The target is a DUF4258 domain-containing protein from Planctomycetia. The site is an acidic patch of helix and adjoining loops, and the binder is an antibody Fv.

Target: MWRRIIWNEEIGGNVEHIDDHGLTVEDIEHVLAHCESEGVSHSSGQPCVFGYTPEGVYIIVVYEVVDEDRIYPVTAYEVPEP

Starting antibody: VH: QVQLQESGPGLVKPSETLSLTCTVSGFSVTSGFLHWVRQAPGKGLEWLGVITSRGGTHYNTPFTSRLTISVDTSKNQFSLKLSSVTAADTAVYYCARSRRRAFDHWGQGTLVTVSS VL: EIVLTQSPDFQSVTPKEKVTITCRASQSVDNNLHWYQQKPDQSPKLLIKHASTLESGIPSRFSGSGSGTDFTLTINSLEAEDAATYYCQQKSGYTITFGQGTKLEIK

Predicted starting complex, target first:
């Protein structure tokens, strides 16, 4: 389990980006902590997790590993359930 | 059911601070982007600022020196303070929630008059 | 800052006619352009999101089109209750801007 999740509030950062997909920081943190499965994004090669938000929406979270303790969520969006 | 409701004084003296509260129900103030928007009598909509789900604030440029938006999670409220008001700040003030870049829920609005 | 310019500022229209209102953005906003209706003494109400998606509960006589910089709101058969002021809106970064508004009156 990751120790820290990095959130960037600057223009072009991930806070703005996840809100543009209709998701919240709480949604992303929940899925990172309680994911159903893990994978690798075919389009970017970045690691990802799949899971349900607290509201029950099935999403993918694509993230970047910053170092051994920190990750940066790059994007997240709803996907079809398996 | 999502609801937002503005409250606060309807009359503020020039040079004083305008202070409003938006009470939110049906969702947590920490789970969305929450905005203040105003409308002067007979005029269009003017965006003032936003507080993000992480508590970051972003203000429209003309208001950066006078505007403070804050949240009270224990009361499920967020607030507006606008300092050094003039007659030009007379307007109906709305709180609103945005999702996916659009405002899907608005408060009913509250008129604030700045007058001696 | 992205400026939204609506046309016309004001229009007097006959019921049952088709009405078009335009919104032009100073820079491309892709499809991130949203339309609101505001009746006198009421809060704005979301009509169309993301250029063309009708909000739940909004009558099908309303439609939206466009992408990039040029957008149109259409009322396909005007009803008396559609007399209101209409606003377009976009978000760039965290900043929200609205068009100046288009007021529709009956007759």
């Amino acid at each position: 389990m990751w120790r820290r999740i990095i959130w960037n509030e600057e223009i072009g950062g991930n806070v703005e980006h996840i809100d543009d997909h209709g998701l919240t920081v709480e949604d992303i943190e929940h899925v990172l902590a309680h994911c159903e499965s893990e994978g690798v994004s075919h389009s970017s090669g970045q690691p990802c997790v799949f899971g349900y938000t607290p509201e029950g929406v099935y999403i993918i979270v694509v993230y970047e590993v910053v170092d051994e303790d920190r990750i940066y969520p790059v994007t997240a969006y709803e996907v079809p359930e398996p | 059911q999502v609801q937002l409701q503005e409250s606060g004084p309807g009359l503020v003296k020039p040079s004083e601070t305008l202070s409003l509260t938006c009470t939110v129900s049906g969702f947590s103030v920490t789970s969305g982007f929450l905005h203040w928007v105003r409308q002067a009598p007979g005029k269009g909509l003017e965006w003032l600022g936003v507080i993000t789900s992480r508590g970051g604030t972003h203000y429209n440029t003309p208001f950066t020196s006078r505007l403070t938006i804050s949240v009270d999670t224990s009361k499920n409220q967020f607030s507006l303070k606008l300092s050094s008001v003039t007659a030009a700040d007379t307007a109906v003030y709305y709180c609103a929630r945005s999702r996916r870049r659009a405002f899907d829920h608005w408060g009913q609005g509250t008129l604030v008059t700045v007058s001696s | 800052e992205i400026v939204l310019t609506q046309s016309p500022d004001f229009q007097s229209v006959t019921p049952k006619e088709k009405v078009t209102i335009t919104c032009r953005a100073s820079q491309s906003v892709d499809n991130n352009l949203h339309w609101y209706q505001q009746k006198p003494d009421q809060s704005p109400k979301l009509l169309i999101k993301h250029a063309s998606t009708l909000e739940s509960g909004i009558p099908s006589r309303f439609s939206g089109s466009g992408s990039g910089t040029d957008f149109t709101l259409t009322i396909n058969s005007l009803e008396a209750e559609d007399a209101a002021t209409y606003y377009c809106q976009q978000k760039s970064g965290y900043t929200i801007t609205f068009g100046q508004g288009t007021k529709l009156e009956i007759k």

All structures and outcomes here are computed predictions, untested by experiment. The prefixes H: and L: mark the antibody's heavy and light chains, each numbered sequentially, and unprefixed residues belong to the target.

The site spans Trp7 to Glu26. Initially, CDR-H2 meets Trp7, Glu9, Val15 and Val25, CDR-H1 touches Val15 and Asp19, and CDR-H3 covers Asp20 to Gly22. CDR-L3 reaches Glu9, Glu16, Asp19 and Asp20. Each design is built from and compared with the best so far, called the reference.

## Design 1: CDR-H1 and CDR-H3

What does H:Phe33Arg/H:Arg100Asn/H:Arg101Lys do to the starting antibody?

Result: The calculation favors it, and it becomes the reference.

H:Phe33 lay against Val15 and Asp19. The arginine keeps the Asp19 contact, bringing positive charge to that acid, and hydrogen bonds to the Gly22 backbone. H:Ser53 also gains hydrogen bonds to Asp19. H:Asn100 trades contacts with His21 and Gly22 for a backbone bond to Asp20, while H:Lys101 touches Asp20 without the former salt bridge. No one change can take the credit from this comparison.

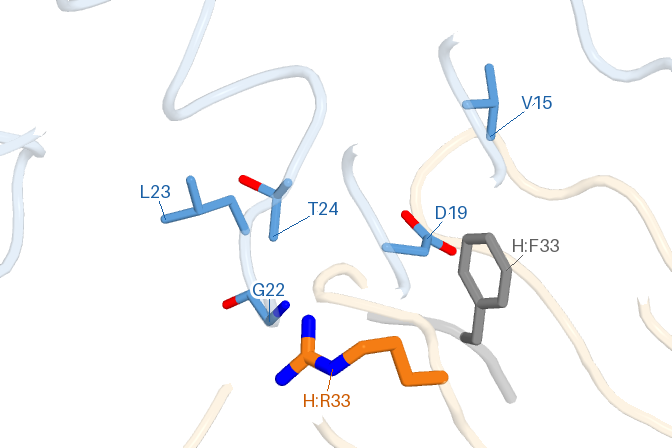
H:Phe33Arg near Val15, Asp19 and Gly22, with the old side chain gray, the new one orange and target residues blue. In every panel, a dashed line is a polar contact in that particular model; the text goes by what most predictions agree on, which may be fewer bonds.

## Design 2: Changes on both chains

How does H:His58Ser/H:Lys101Arg/L:Asp30Ser fare?

Result: It is strongly disfavored.

No reliable binding arrangement emerges. Serine may be too short to replace the hydrogen bond from H:His58 to Glu9. However, H:Lys101 on Asp20 changes too, as does L:Asp30, which had no steady target contact, so the cause remains open.

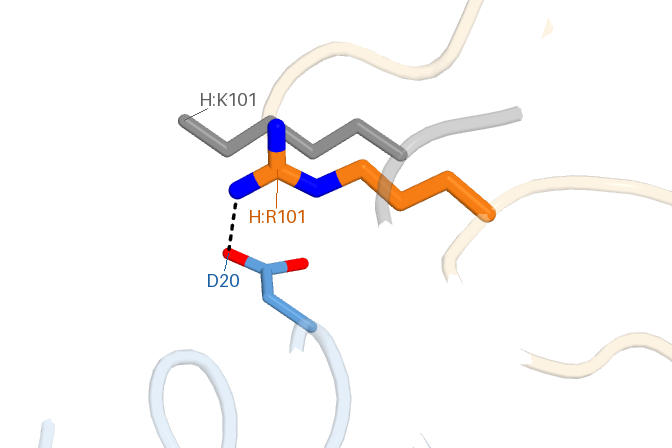
H:Lys101Arg beside Asp20.

## Design 3: Phenylalanine at H:33

What happens with H:Arg33Phe alone?

Result: The calculation disfavors it by a wide margin.

A neutral ring replaces the charged group that met Asp19 and bonded to the Gly22 backbone, and the antibody's placement becomes uncertain. This single change shows that the reference depends on H:Arg33.

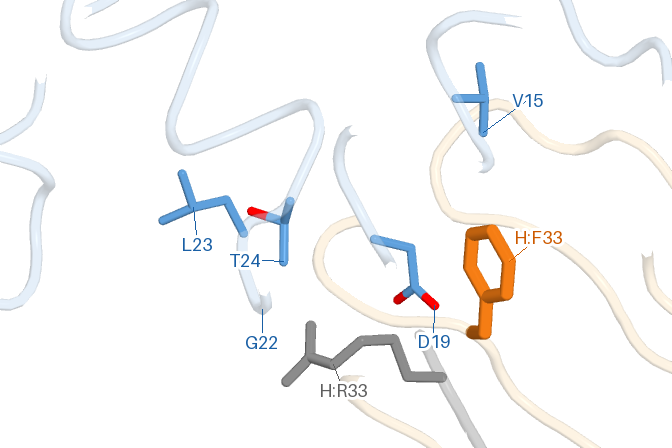
H:Arg33Phe with Val15, Asp19 and Gly22.

## Design 4: Histidine at H:54

How does H:Arg54His, in CDR-H2, compare?

Result: It is favored and carries forward as the reference.

Histidine keeps arginine's contacts with Trp7, Val15 and Val25 and adds a hydrogen bond to Glu9. The H:Gly56 backbone now bonds to Glu9 as well. A compact, polar ring seems well suited to a spot where hydrophobic side chains border an acid.

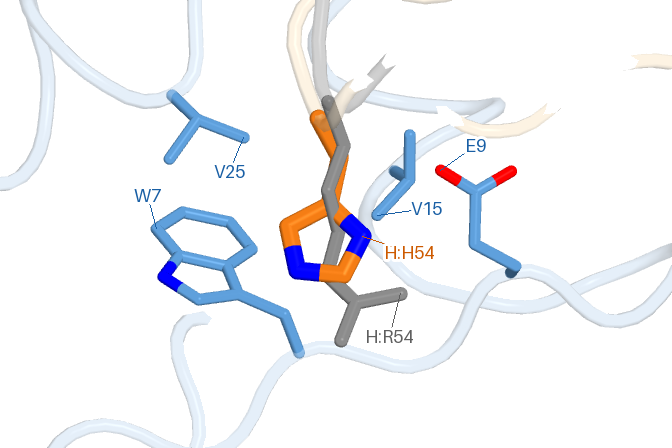
H:Arg54His among Trp7, Glu9, Val15 and Val25.

## Design 5: H:33 and H:101

With H:His54 in place, what comes of H:Arg33Phe/H:Lys101Arg?

Result: The pair is heavily disfavored.

H:Arg101 forms a salt bridge with Asp20, and H:Phe33 rests on Val15 and Asp19. But the hydrogen bond from H:Arg33, which in this reference reaches the Leu23 backbone, disappears. So do the H:Ser53 bonds to Asp19 and the L:Tyr94 contact with Ile11. The salt bridge apparently cannot compensate.

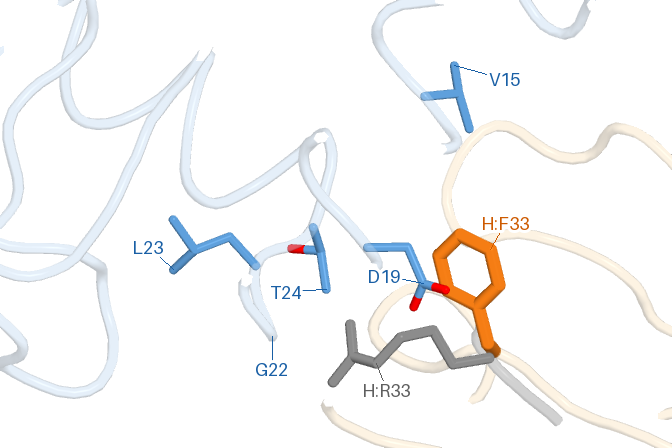
H:Arg33Phe near Val15, Asp19 and Leu23.

## Design 6: H:33 by itself

And H:Arg33Phe alone in this reference?

Result: The calculation strongly disfavors it.

The same contacts with Leu23, Asp19 and Ile11 vanish. A new hydrogen bond from H:Ser31 to Glu26 and a salt bridge from L:Lys91 to Asp19 do not make up for them. Phenylalanine alone is enough to cause a large setback.

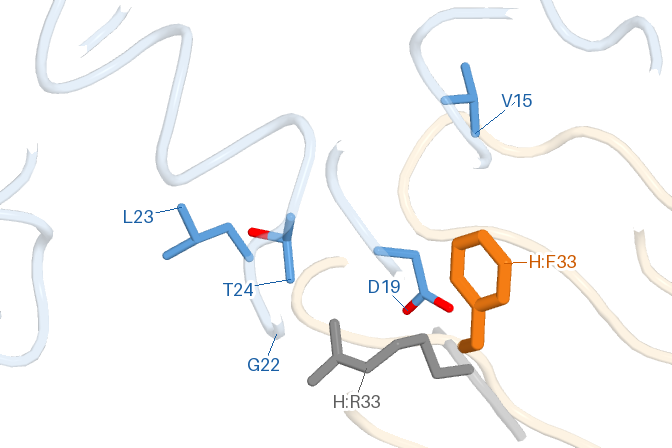
H:Arg33Phe alongside Asp19, Gly22 and Leu23.

## Design 7: Glutamate at H:52

What is the effect of H:Thr52Glu in CDR-H2?

Result: It is sharply disfavored.

Threonine hydrogen bonded to Glu9 and nestled against Val15. With glutamate, no dependable complex is predicted, plausibly because a longer, negative side chain crowds the site and repels Glu9.

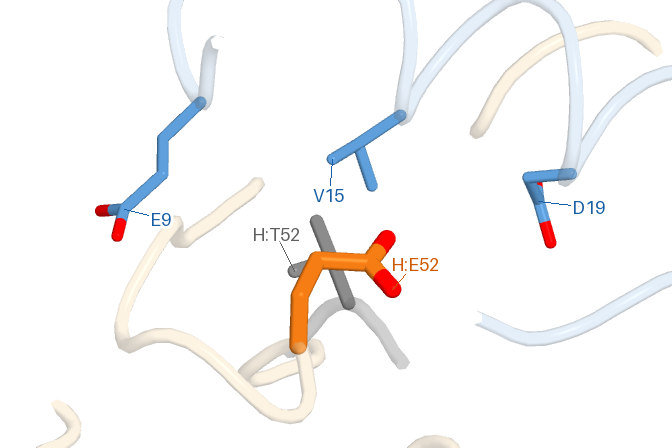
H:Thr52Glu with Glu9, Val15 and Asp19.

## Design 8: A serine and two aspartates

Where does H:Arg33Ser/H:Ser53Asp/L:Gly93Asp land?

Result: It is disfavored, falling far below the reference.

The binding geometry is unresolved. H:Arg33 and H:Ser53 both engaged Asp19, while L:Gly93 grazed Ile11 and Glu16. Removing a positive charge and adding two negative ones near these acids probably causes repulsion, though the individual effects cannot be separated.

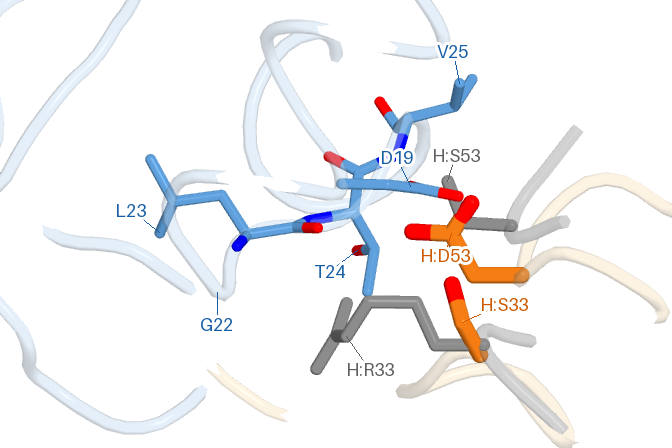
H:Arg33Ser/H:Ser53Asp overlaid on the reference pose near Asp19, Leu23 and Val25.

## Design 9: Three loops

How about H:Gly55Asn/H:Asn100Glu/L:Tyr94Ile, in CDR-H2, CDR-H3 and CDR-L3?

Result: The calculation heavily disfavors the combination.

It yields no trustworthy placement. L:Tyr94 lay against Glu9, Ile11 and Glu16 and hydrogen bonded to the target backbone, which isoleucine's side chain cannot do. H:Glu100 would put an acid near Asp20, and H:Gly55, which brushed Glu9, gives way to a less flexible residue. Any of these could contribute.

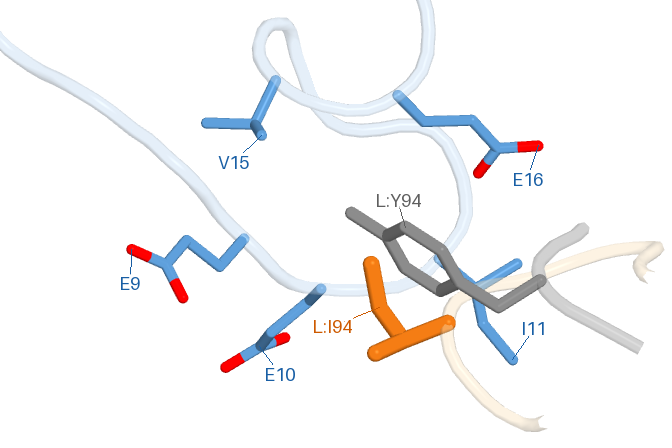
L:Tyr94Ile beside Glu9, Ile11 and Glu16.

## Design 10: Histidine at H:33

What does H:Arg33His do in CDR-H1?

Result: It is disfavored by a large margin.

Histidine still touches Asp19 but loses Gly22 and Leu23. The H:Ser53 bonds to Asp19 and the L:Tyr94 contact with Ile11 also go. Shorter and mostly neutral, histidine seems to lack the reach and charge this position needs.

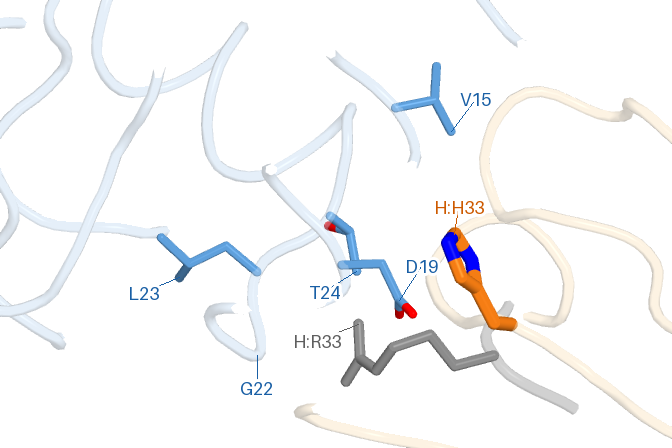
H:Arg33His near Asp19, Gly22 and Leu23.

## Design 11: H:56 and H:100

How does the calculation treat H:Gly56Lys/H:Asn100Met?

Result: It strongly disfavors the pair.

No clear interface is predicted. Lysine might seem suited to an acidic site, but H:Gly56 bonded to Glu9 through its backbone, and a side chain could distort that geometry. Methionine replaces only glancing contacts with Asp20 to Gly22, yet may share the blame.

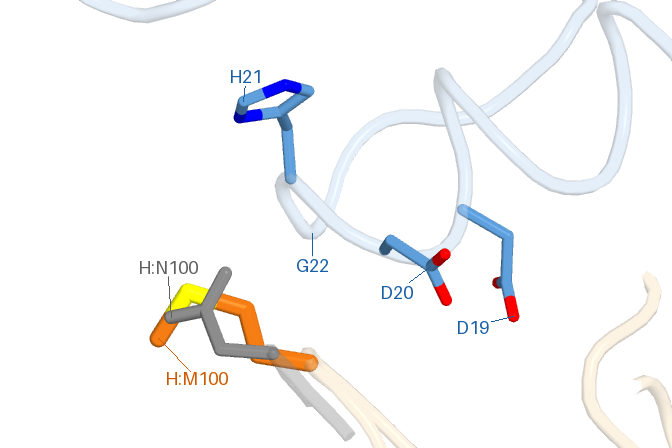
H:Asn100Met with Asp20, His21 and Gly22.

## Design 12: CDR-H1 and CDR-H2

What follows from H:Ser31Arg/H:Gly56Ile/H:His58Ala?

Result: This set is sharply disfavored.

The antibody has no convincing position on the target. H:Ser31 only skimmed Thr24, whereas H:Gly56 and H:His58 both hydrogen bonded to Glu9. Disruption around Glu9 is therefore a reasonable, unproven explanation.

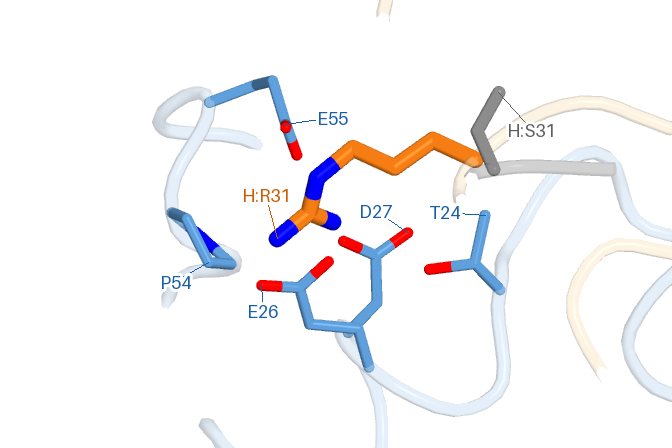
H:Ser31Arg overlaid on the reference pose near Thr24, Glu26 and Asp27.

## Design 13: Two amides

How does H:Ser31Gln/L:Tyr94Asn compare?

Result: The calculation disfavors it greatly.

The modelled complex is too uncertain to interpret. Asparagine can hydrogen bond, but lacks the broad ring that L:Tyr94 laid across Glu9, Ile11 and Glu16. That seems a likelier cause than the peripheral glutamine near Thr24, although neither change is tested alone.

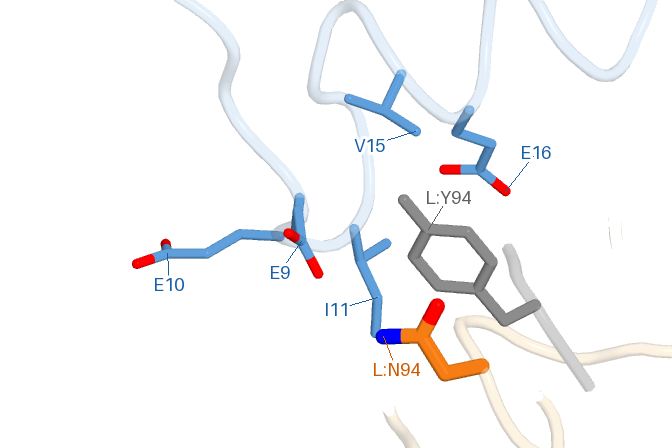
L:Tyr94Asn alongside Glu9, Ile11 and Glu16.

## Design 14: Two arginines

What happens with H:Asn100Arg/H:Lys101Arg in CDR-H3?

Result: The pair is favored and joins the reference.

Both positions return to their starting residues. H:Arg100 settles against His21 and Gly22, which asparagine only brushed, and H:Arg101 adds a salt bridge to Asp20. These gains appear to outweigh H:Arg33 losing its Gly22 and Leu23 contacts, suggesting that its main role lies at Asp19.

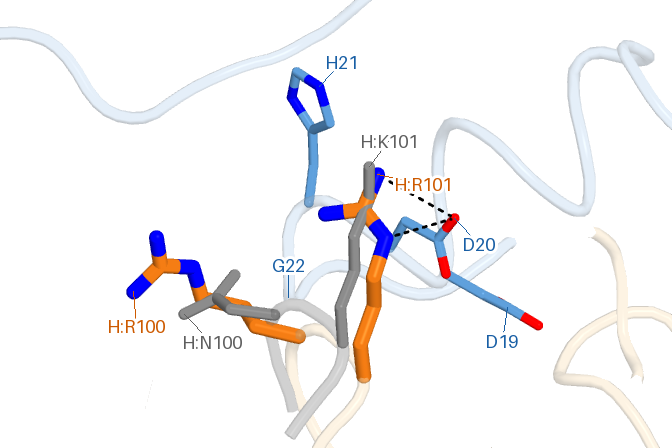
H:Asn100Arg/H:Lys101Arg beside Asp20, His21 and Gly22.

## Design 15: Hydrophobic side chains

How does H:Ser31Ile/H:His54Phe/H:Arg101Leu fare?

Result: It is strongly disfavored by the calculation.

No well-defined complex results. Phenylalanine keeps a ring at H:54 but cannot hydrogen bond to Glu9, and leucine cannot form the Asp20 salt bridge. Isoleucine adds bulk near Thr24. The missing polar partners offer a plausible explanation.

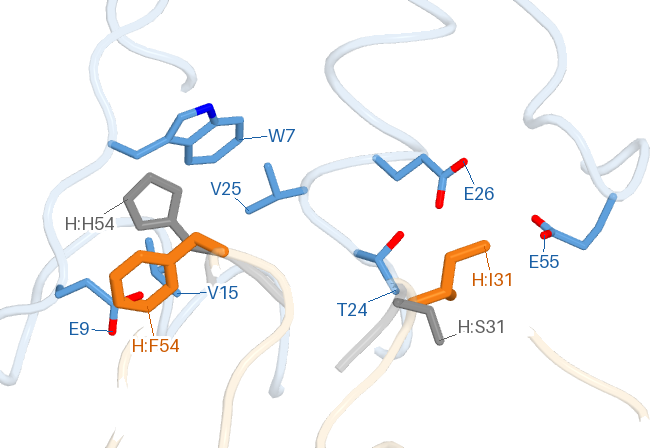
H:His54Phe/H:Ser31Ile overlaid on the reference pose near Trp7, Glu9 and Thr24.

## What the target wants

Design 14 is the overall best: VH: QVQLQESGPGLVKPSETLSLTCTVSGFSVTSGRLHWVRQAPGKGLEWLGVITSHGGTHYNTPFTSRLTISVDTSKNQFSLKLSSVTAADTAVYYCARSRRRAFDHWGQGTLVTVSS VL: EIVLTQSPDFQSVTPKEKVTITCRASQSVDNNLHWYQQKPDQSPKLLIKHASTLESGIPSRFSGSGSGTDFTLTINSLEAEDAATYYCQQKSGYTITFGQGTKLEIK

The calculation strongly favors it over the start, from which it differs only by H:Phe33Arg/H:Arg54His, and its interface is predicted with confidence.

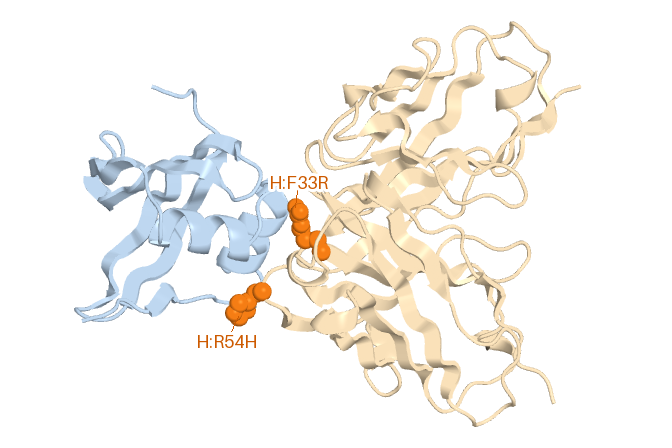
The final complex, with the target pale blue, the antibody pale orange and the H:Phe33Arg/H:Arg54His side chains as orange spheres.

The predictions favor giving the target's acids well-placed partners. The clearest evidence supports arginine at H:33, whose contact with Asp19 accompanies hydrogen bonds from H:Ser53, and histidine at H:54, which bonds to Glu9 while covering Trp7, Val15 and Val25. Threonine is much preferred to glutamate at H:52.

Grouped changes support arginines at H:100 and H:101, facing Asp20 to Gly22. More tentatively, they favor keeping H:Gly56 and H:His58 around Glu9, and the aromatic L:Tyr94 across Glu9, Ile11 and Glu16.

The predictions argue against phenylalanine or histidine at H:33, new acids facing this acidic patch, bulk at H:56, and hydrophobic replacements that remove a hydrogen bond or salt bridge.